Side-chain changes in an antibody Fv modelled against an Actinomyces TY-Chap domain protein

The starting design was an antibody Fv set against the TY-Chap N-terminal domain-containing protein from Actinomyces, whose sequence here may be a single domain. All structures and effects on binding came from computational prediction, and none was measured.

Target: MPDTPPPPVLSDVIDVGSWARFSPSLAIFIDEQIRCHRLPDDLDVDRGLAVRLVAPAPVITESDLLESEGRRSGLWSLRRKRSPRLPSPEAPGIVLMGKDDCVEMRAPALDTEGRVLLGDDACAQLTALGWARREDRLMRTVEDGRTAAEVVTRVLIEVLRVAHPADLSWLVLEQSC

Starting design: VH: QVQLVQSGAEVKKPGSSVKVSCKASGGSFIDAAYSWVRQAPGQGLEWMGWITLLLEKTNYAQKFQGRVIITADESSNTAYMELNSLKSEDTAVYYCAKRLLWQSVSGKPGEDEDYDIWGQGTMVTVSS VL: DIVLTQTPLSLPVSLGDQASISCRSSQSLLYSNGNTYLHWYLQKPGQSPKLLIYKVSNRASGVPDRFSGSGSGTDFTLKISRVEAEDLGVYFCSQDVLWRPTTFGAGTKLELK

Structure prediction before any mutation:
Amino acid sequence: MPDTPPPPVLSDVIDVGSWARFSPSLAIFIDEQIRCHRLPDDLDVDRGLAVRLVAPAPVITESDLLESEGRRSGLWSLRRKRSPRLPSPEAPGIVLMGKDDCVEMRAPALDTEGRVLLGDDACAQLTALGWARREDRLMRTVEDGRTAAEVVTRVLIEVLRVAHPADLSWLVLEQSC
Amino acid sequence: QVQLVQSGAEVKKPGSSVKVSCKASGGSFIDAAYSWVRQAPGQGLEWMGWITLLLEKTNYAQKFQGRVIITADESSNTAYMELNSLKSEDTAVYYCAKRLLWQSVSGKPGEDEDYDIWGQGTMVTVSS
Amino acid sequence: DIVLTQTPLSLPVSLGDQASISCRSSQSLLYSNGNTYLHWYLQKPGQSPKLLIYKVSNRASGVPDRFSGSGSGTDFTLKISRVEAEDLGVYFCSQDVLWRPTTFGAGTKLELK
């Protein structure tokens, strides 16, 4: 017997019918669920939903890394400090979370084993779109859901090469702000 | 598969410090919470604190506030717990435990990590 | 801090018996997201705790279906339909969320008569 209704599932709130329908529905979801807010009667802390959007496939191959390494060309040996870079078998993603009264967005460039999720070209595309590099991730902070949804949708299409928003996988985390 | 391997047993004198390591292999390091839990001989489980790299947050149990420092090193996939000003009452097995933060909405394939995994434990003995 | 009270503290059984262990929370563990973060662990002698049940009723990977969890709000139960020798040990309930200290019950020792 349910004591309270469950929170809305993402499929009931996010419209994945097209990119044009996806972005406005995501904007509303970000403002209502992701941004930090006070829940009445439950706790004394602000909370929000953190979301990770995951592309359906990796965007980088071994040949992409070899091509990038060729542009850096020069003699290399076992004595050089640089290690060869390996492509990640994992798909890249974007993390959205509330921070203060803003929305923080993160795009990891490396997986947890140090393999490449986003190559040099993808990182340059993010930088050109206003993202800043912080260690092994690219980050951007915006003030509202509309701006966040527009930025995320553009990155999903142009950098992560996601063909259709229904191809995305979703991970969620409830956090305290 | 996901594994947590802790550093070996330690014998310490009162007043000293101990730093226990917990190396994670398999699965995501930054997408989990790493808790430290201890168990004195013949006693129950006592939570000491946790760290999440994703949220950049650390929480400590009030009992250990000021004596425990929990850290993590993303480059080595290793979490650490340091307990200072050791007393004989701190003699215990110290466990690290990994809990997944992200939950799949659709239950899609590729969610292979166990919800909660514990290390083998590290015995810390505090005696003169 | 949320207090979890387990009963009984010791549960002598014969193999093949049904066993039932109670965990009571000092306050509701139901959150506004609809989840209840109450878990059950088994610790065998000389081993680390192993997760059996998470979020009240979900069996962890590899856990036999003779283990079941139930409950809501403040009252929770772990049942073992037919106790086997490998089930002997100490059972703990636990609650955890990222914004509160994690707490454990005192444990219930399942042992042969």

Numbering runs sequentially along each chain. The heavy CDR-H3 loop lay along the target strand spanning W170 to E174, with heavy Q103 and V105 making backbone hydrogen bonds and heavy L101 and W102 making hydrophobic contacts. Heavy L54 and L55 rested on target M97, and heavy D31 formed a salt bridge with target R52. Light S32, N33 and W99 met target R47 and E174. Each step changed the incumbent, the best design up to that point.

Step 1 made heavy G27I and L101G. G27, in CDR-H1, had grazed target T112, and L101 had rested against target L173. Predicted affinity fell far below the incumbent's, and the model found no reliable pose. Losing the leucine probably uncovered L173, though replacing a flexible glycine could also have strained CDR-H1.

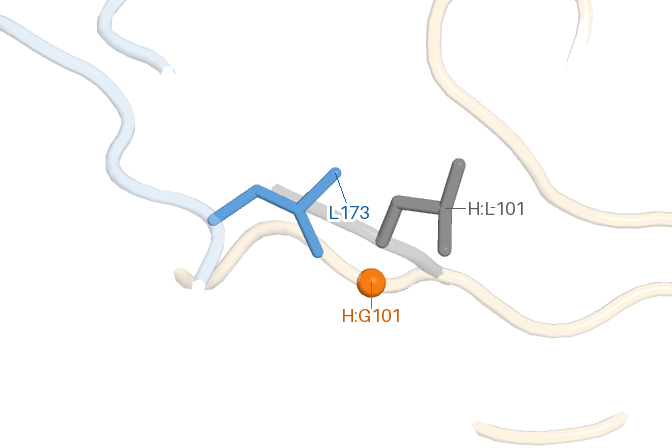
Heavy L101G beside target L173, with the old side chain gray, the new one orange and target residues blue. Throughout, dashed lines are the polar contacts of just the one model drawn; some don't hold up in repeat predictions, and the text doesn't count them.

Step 2 tried heavy L101Y, again at the contact with target L173, with heavy K108V, a CDR-H3 position without a steady partner. The pair was predicted to be strongly unfavorable. No dependable placement emerged, perhaps because a rigid tyrosine ring was too bulky for the leucine's space.

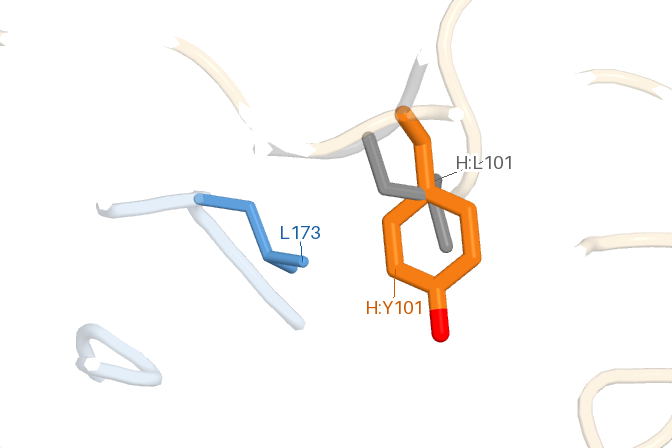
Heavy L101Y beside target L173.

Step 3 combined heavy L54F and W102L. L54, in CDR-H2, had touched target M97 and made a backbone hydrogen bond to target R106. W102 had covered target A50, V51, R52, V95 and L171 through L173. The variant was flagged for a large predicted affinity loss. Its pose was uncertain, plausibly because leucine could not fill the broad patch under the indole ring.

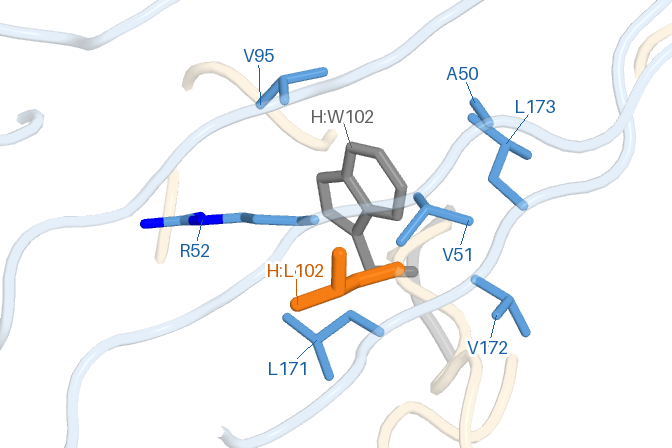
Heavy W102L laid onto the earlier design's pose, with target A50, V51, R52, V95 and L171 through L173.

Step 4 made heavy E111V and light R100F, in the two CDR3 loops. E111 had brushed target L171, while R100 had no steady contact. Modelled affinity fell relative to the incumbent. Neither new residue engaged the target consistently, and the pose shifted, costing heavy V105 its backbone bond to target W170 and light N33 its contacts with target E174. Swapping charges for hydrophobic groups may have disturbed the loops indirectly.

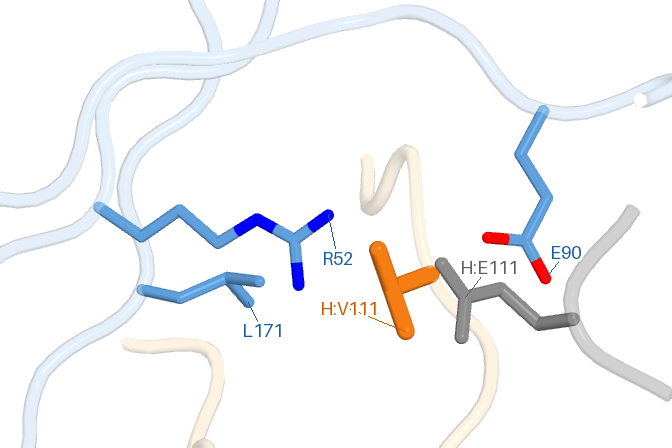
Heavy E111V near target R52, E90 and L171, with the old binder laid onto the new pose.

Step 5 changed CDR-H1 with heavy F29T and D31Y. F29 had lightly touched target T112, and D31 had paired with target R52. The prediction was heavily unfavorable, with no trustworthy pose. Tyrosine lacks the charge that complemented the arginine, although losing the phenylalanine might also have loosened the loop.

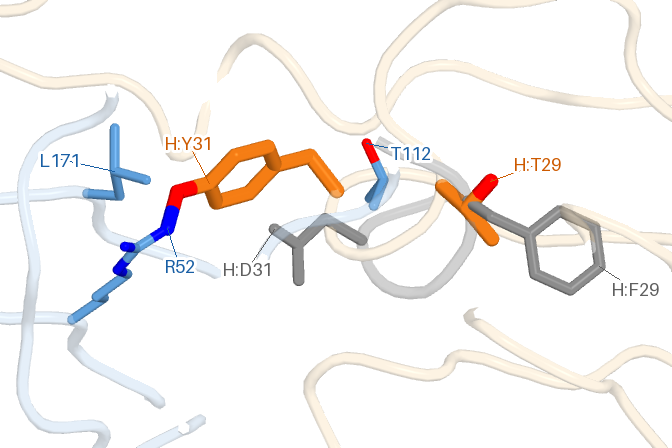
Heavy D31Y and F29T with target R52, T112 and L171.

Step 6 paired heavy W102L, on the patch around target V51 and L171, with heavy Q103E, whose backbone had bonded to that of target V172. A steep affinity loss was predicted, and the Fv could not be placed reliably. Glutamate can make the same backbone bond, so the missing indole was the likelier cause, though the added charge remained a suspect.

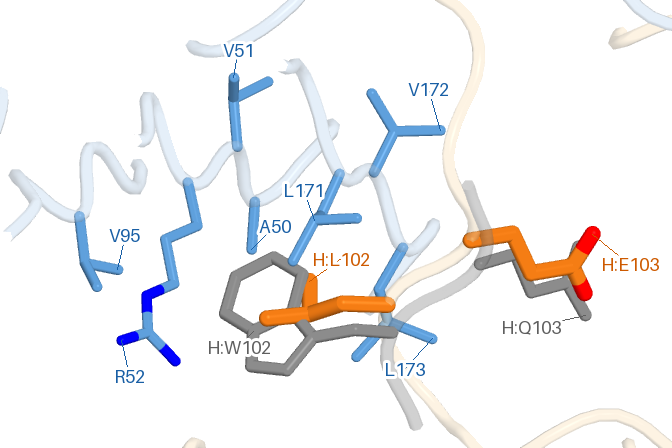
Heavy W102L and Q103E with target A50, V51, R52, V95 and L171 through L173.

Step 7 tried heavy W102F on that patch, along with light N33D in CDR-L1. N33 had lain against target E174 and hydrogen-bonded to it. Computed affinity dropped far below the incumbent's, and no clear pose formed. Phenylalanine covers less surface than tryptophan, and aspartate could repel E174, so either might have been responsible.

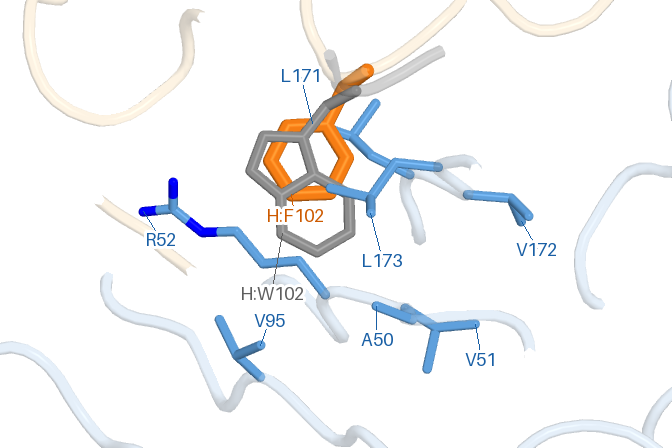
Heavy W102F with target A50, V51, R52, V95 and L171 through L173.

Step 8 made heavy Q103F and S104I. Q103 had paired through its backbone with target V172, and S104 had skimmed target W170 and L171. These changes were modelled as very unfavorable. With the pose unresolved, one possibility was that adjacent hydrophobic side chains altered the loop shape needed for strand pairing.

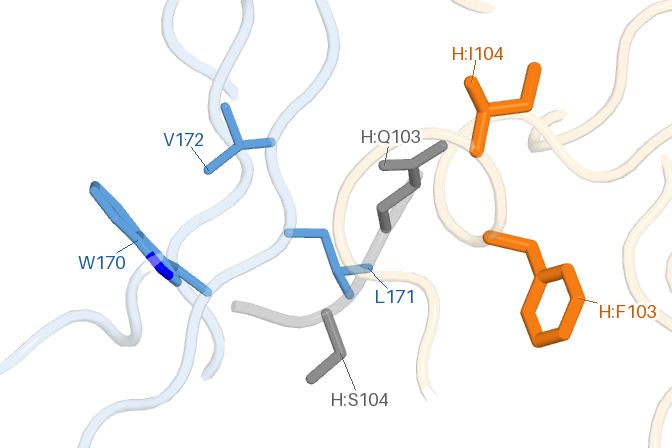
Heavy Q103F and S104I with target W170, L171 and V172.

Step 9 joined heavy D31Y, at the salt bridge to target R52, with heavy L55F, where leucine had touched target M97 and Q175. The prediction flagged a severe affinity loss and gave no reliable pose. The recurrence with D31Y hinted that the charge mattered, but crowding by F55 could not be excluded.

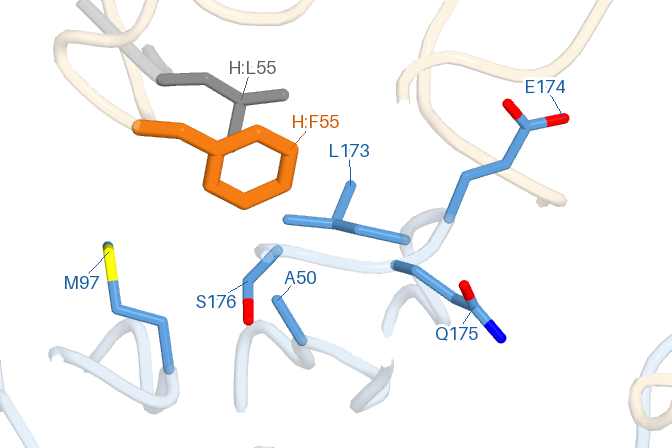
Heavy L55F with target A50, M97 and L173 through S176.

Step 10 made heavy I30T and W102L. I30, in CDR-H1, had only grazed target T112, whereas W102 had spread across the patch by target L171 and L173. Expected affinity fell sharply, and the placement was uncertain. W102L had now fared badly with different partners, strengthening the inference that this patch needed a large ring.

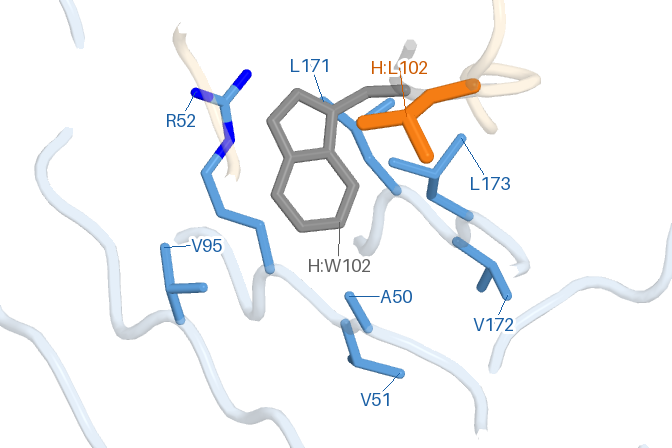
Heavy W102L with target A50, V51, R52, V95 and L171 through L173.

Step 11 introduced heavy F29R and V105R. F29 had brushed target T112. V105 had nestled against target L10, W170 and V172 while bonding to the W170 backbone. The pair was predicted to be highly unfavorable, and no convincing pose resulted. A long, charged arginine probably suited that hydrophobic site poorly, though F29R may have contributed.

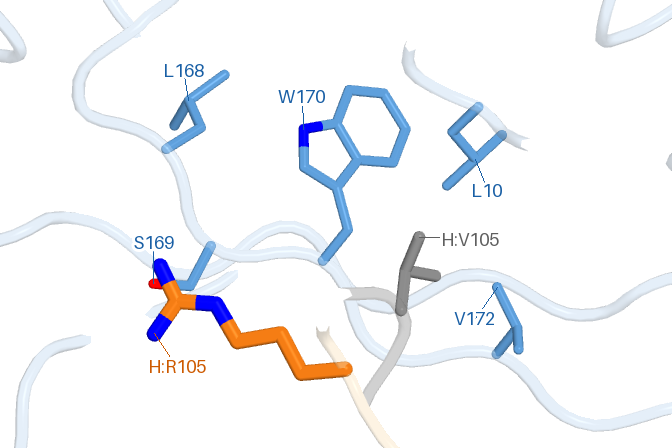
Heavy V105R laid onto the earlier design's pose, with target L10, L168, S169, W170 and V172.

Step 12 tried heavy D31Q and L101F, at the contacts with target R52 and L173 respectively. The model flagged a major affinity loss and did not settle on a pose. Neutral glutamine could not preserve the salt bridge, and phenylalanine may have been too bulky. The incumbent was still the starting design.

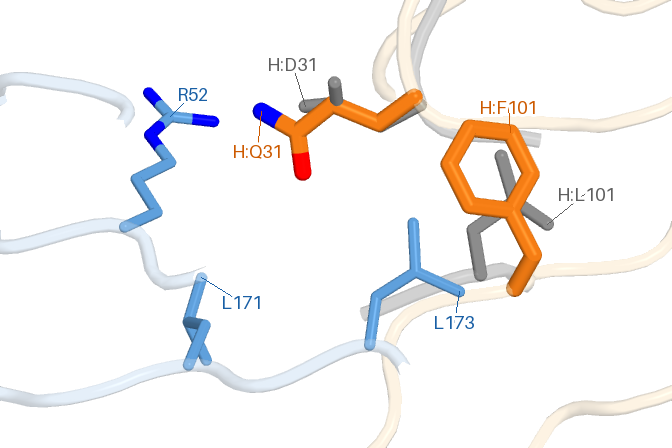
Heavy D31Q and L101F laid onto the earlier design's pose, with target R52, L171 and L173.

Step 13 changed CDR-L1 with light G34R and Y37H. G34 had been in marginal contact with target P7, and Y37 with target E174. Predicted affinity rose, and the variant became the incumbent. R34 had no steady partner and H37 only brushed E174, so the contacts did not explain the gain. Added positive charge may have suited this acidic region.

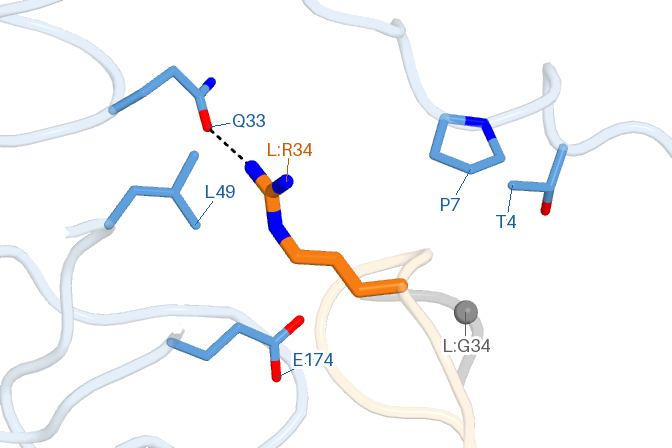
Light G34R with target T4, P7, Q33, L49 and E174.

Step 14 added heavy L54F and S104K. In the incumbent, L54 had made a backbone hydrogen bond to target R106, and S104 had skimmed target W170 and L171. The pair was modelled as favorable, and both changes were carried forward. F54 lay against target M97 and L173, while K104 remained peripheral. Heavy S106 gained a backbone bond to target W170, and heavy W102 lost contact with target V95. Better hydrophobic coverage and longer strand pairing could each have helped. The result also pointed to W102L as the likelier problem in step 3.

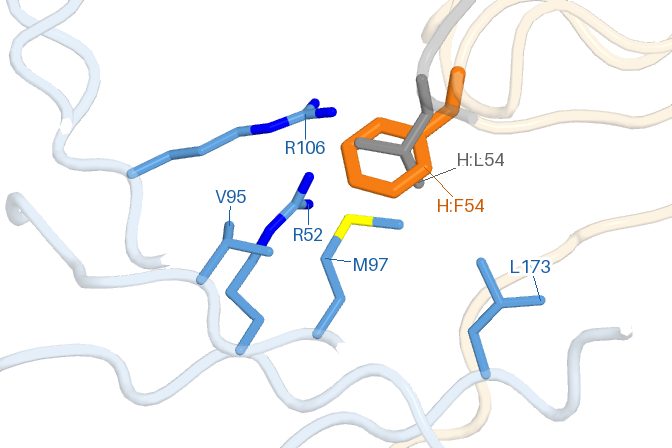
Heavy L54F with target R52, V95, M97, R106 and L173.

Step 15 made heavy L101I and light N33S. L101 had rested on target L173, and N33 had hydrogen-bonded to target E174. The prediction indicated little change in affinity, so the incumbent stayed. I101 kept the L173 contact, and S33 both bonded to and lay against E174. Light R34 gained contacts with target P6, P7 and V9, while light S32 lost its hydrogen bonds to target D41. The conservative swaps apparently preserved each role, and the other shifts may have offset one another.

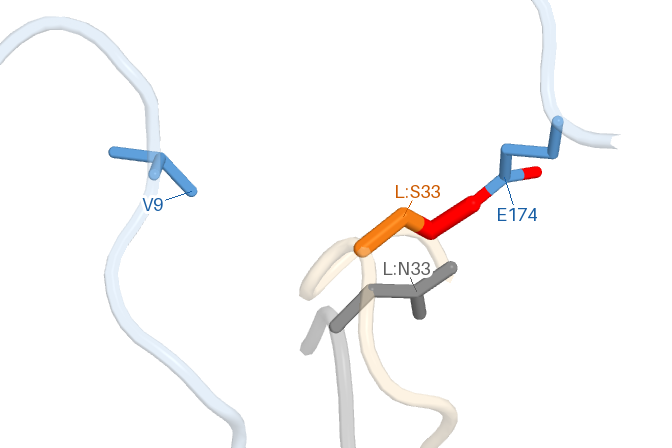
Light N33S with target V9 and E174.

The best design overall came from step 14 and carried heavy L54F and S104K with light G34R and Y37H. It was predicted to bind far better than the start, with a confidently modelled interface. In its final model, light N33, N35 and H37 hydrogen-bonded to target E174, light R34 touched target P8, and light R100 formed a salt bridge with target D42.

Final design: VH: QVQLVQSGAEVKKPGSSVKVSCKASGGSFIDAAYSWVRQAPGQGLEWMGWITLFLEKTNYAQKFQGRVIITADESSNTAYMELNSLKSEDTAVYYCAKRLLWQKVSGKPGEDEDYDIWGQGTMVTVSS VL: DIVLTQTPLSLPVSLGDQASISCRSSQSLLYSNRNTHLHWYLQKPGQSPKLLIYKVSNRASGVPDRFSGSGSGTDFTLKISRVEAEDLGVYFCSQDVLWRPTTFGAGTKLELK

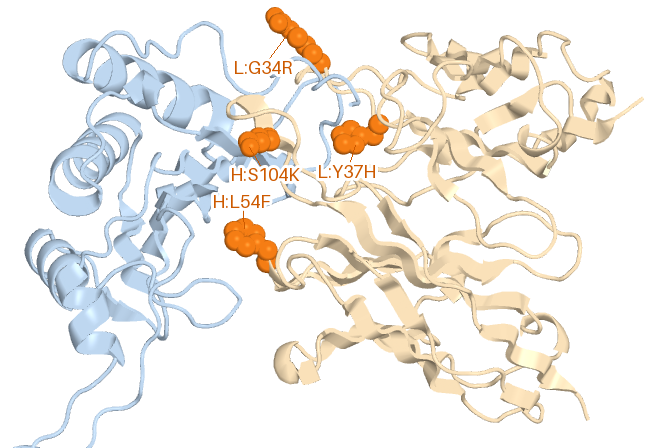
The whole final complex, with the target pale blue, the binder pale orange and side chains differing from the start as orange spheres.

The predictions favored a CDR-H3 whose backbone paired with target W170 and V172 through heavy 103, 105 and 106. Around that pairing, they favored tryptophan at heavy 102, leucine or isoleucine at heavy 101 against target L173, and a compact hydrophobic residue at heavy 105. Phenylalanine at heavy 54 suited target M97 and L173, aspartate at heavy 31 complemented target R52, and CDR-L1 hydrogen-bond donors suited target E174.

The predictions disfavored variants that shrank heavy 102, put glycine or a ring at heavy 101, neutralized heavy 31, charged heavy 105 or placed an acid at light 33. Hydrophobic pairs at heavy 103 and 104, or at heavy 111 and light 100, also fared poorly. Because every step made changes in pairs, these preferences for individual positions remained inferences.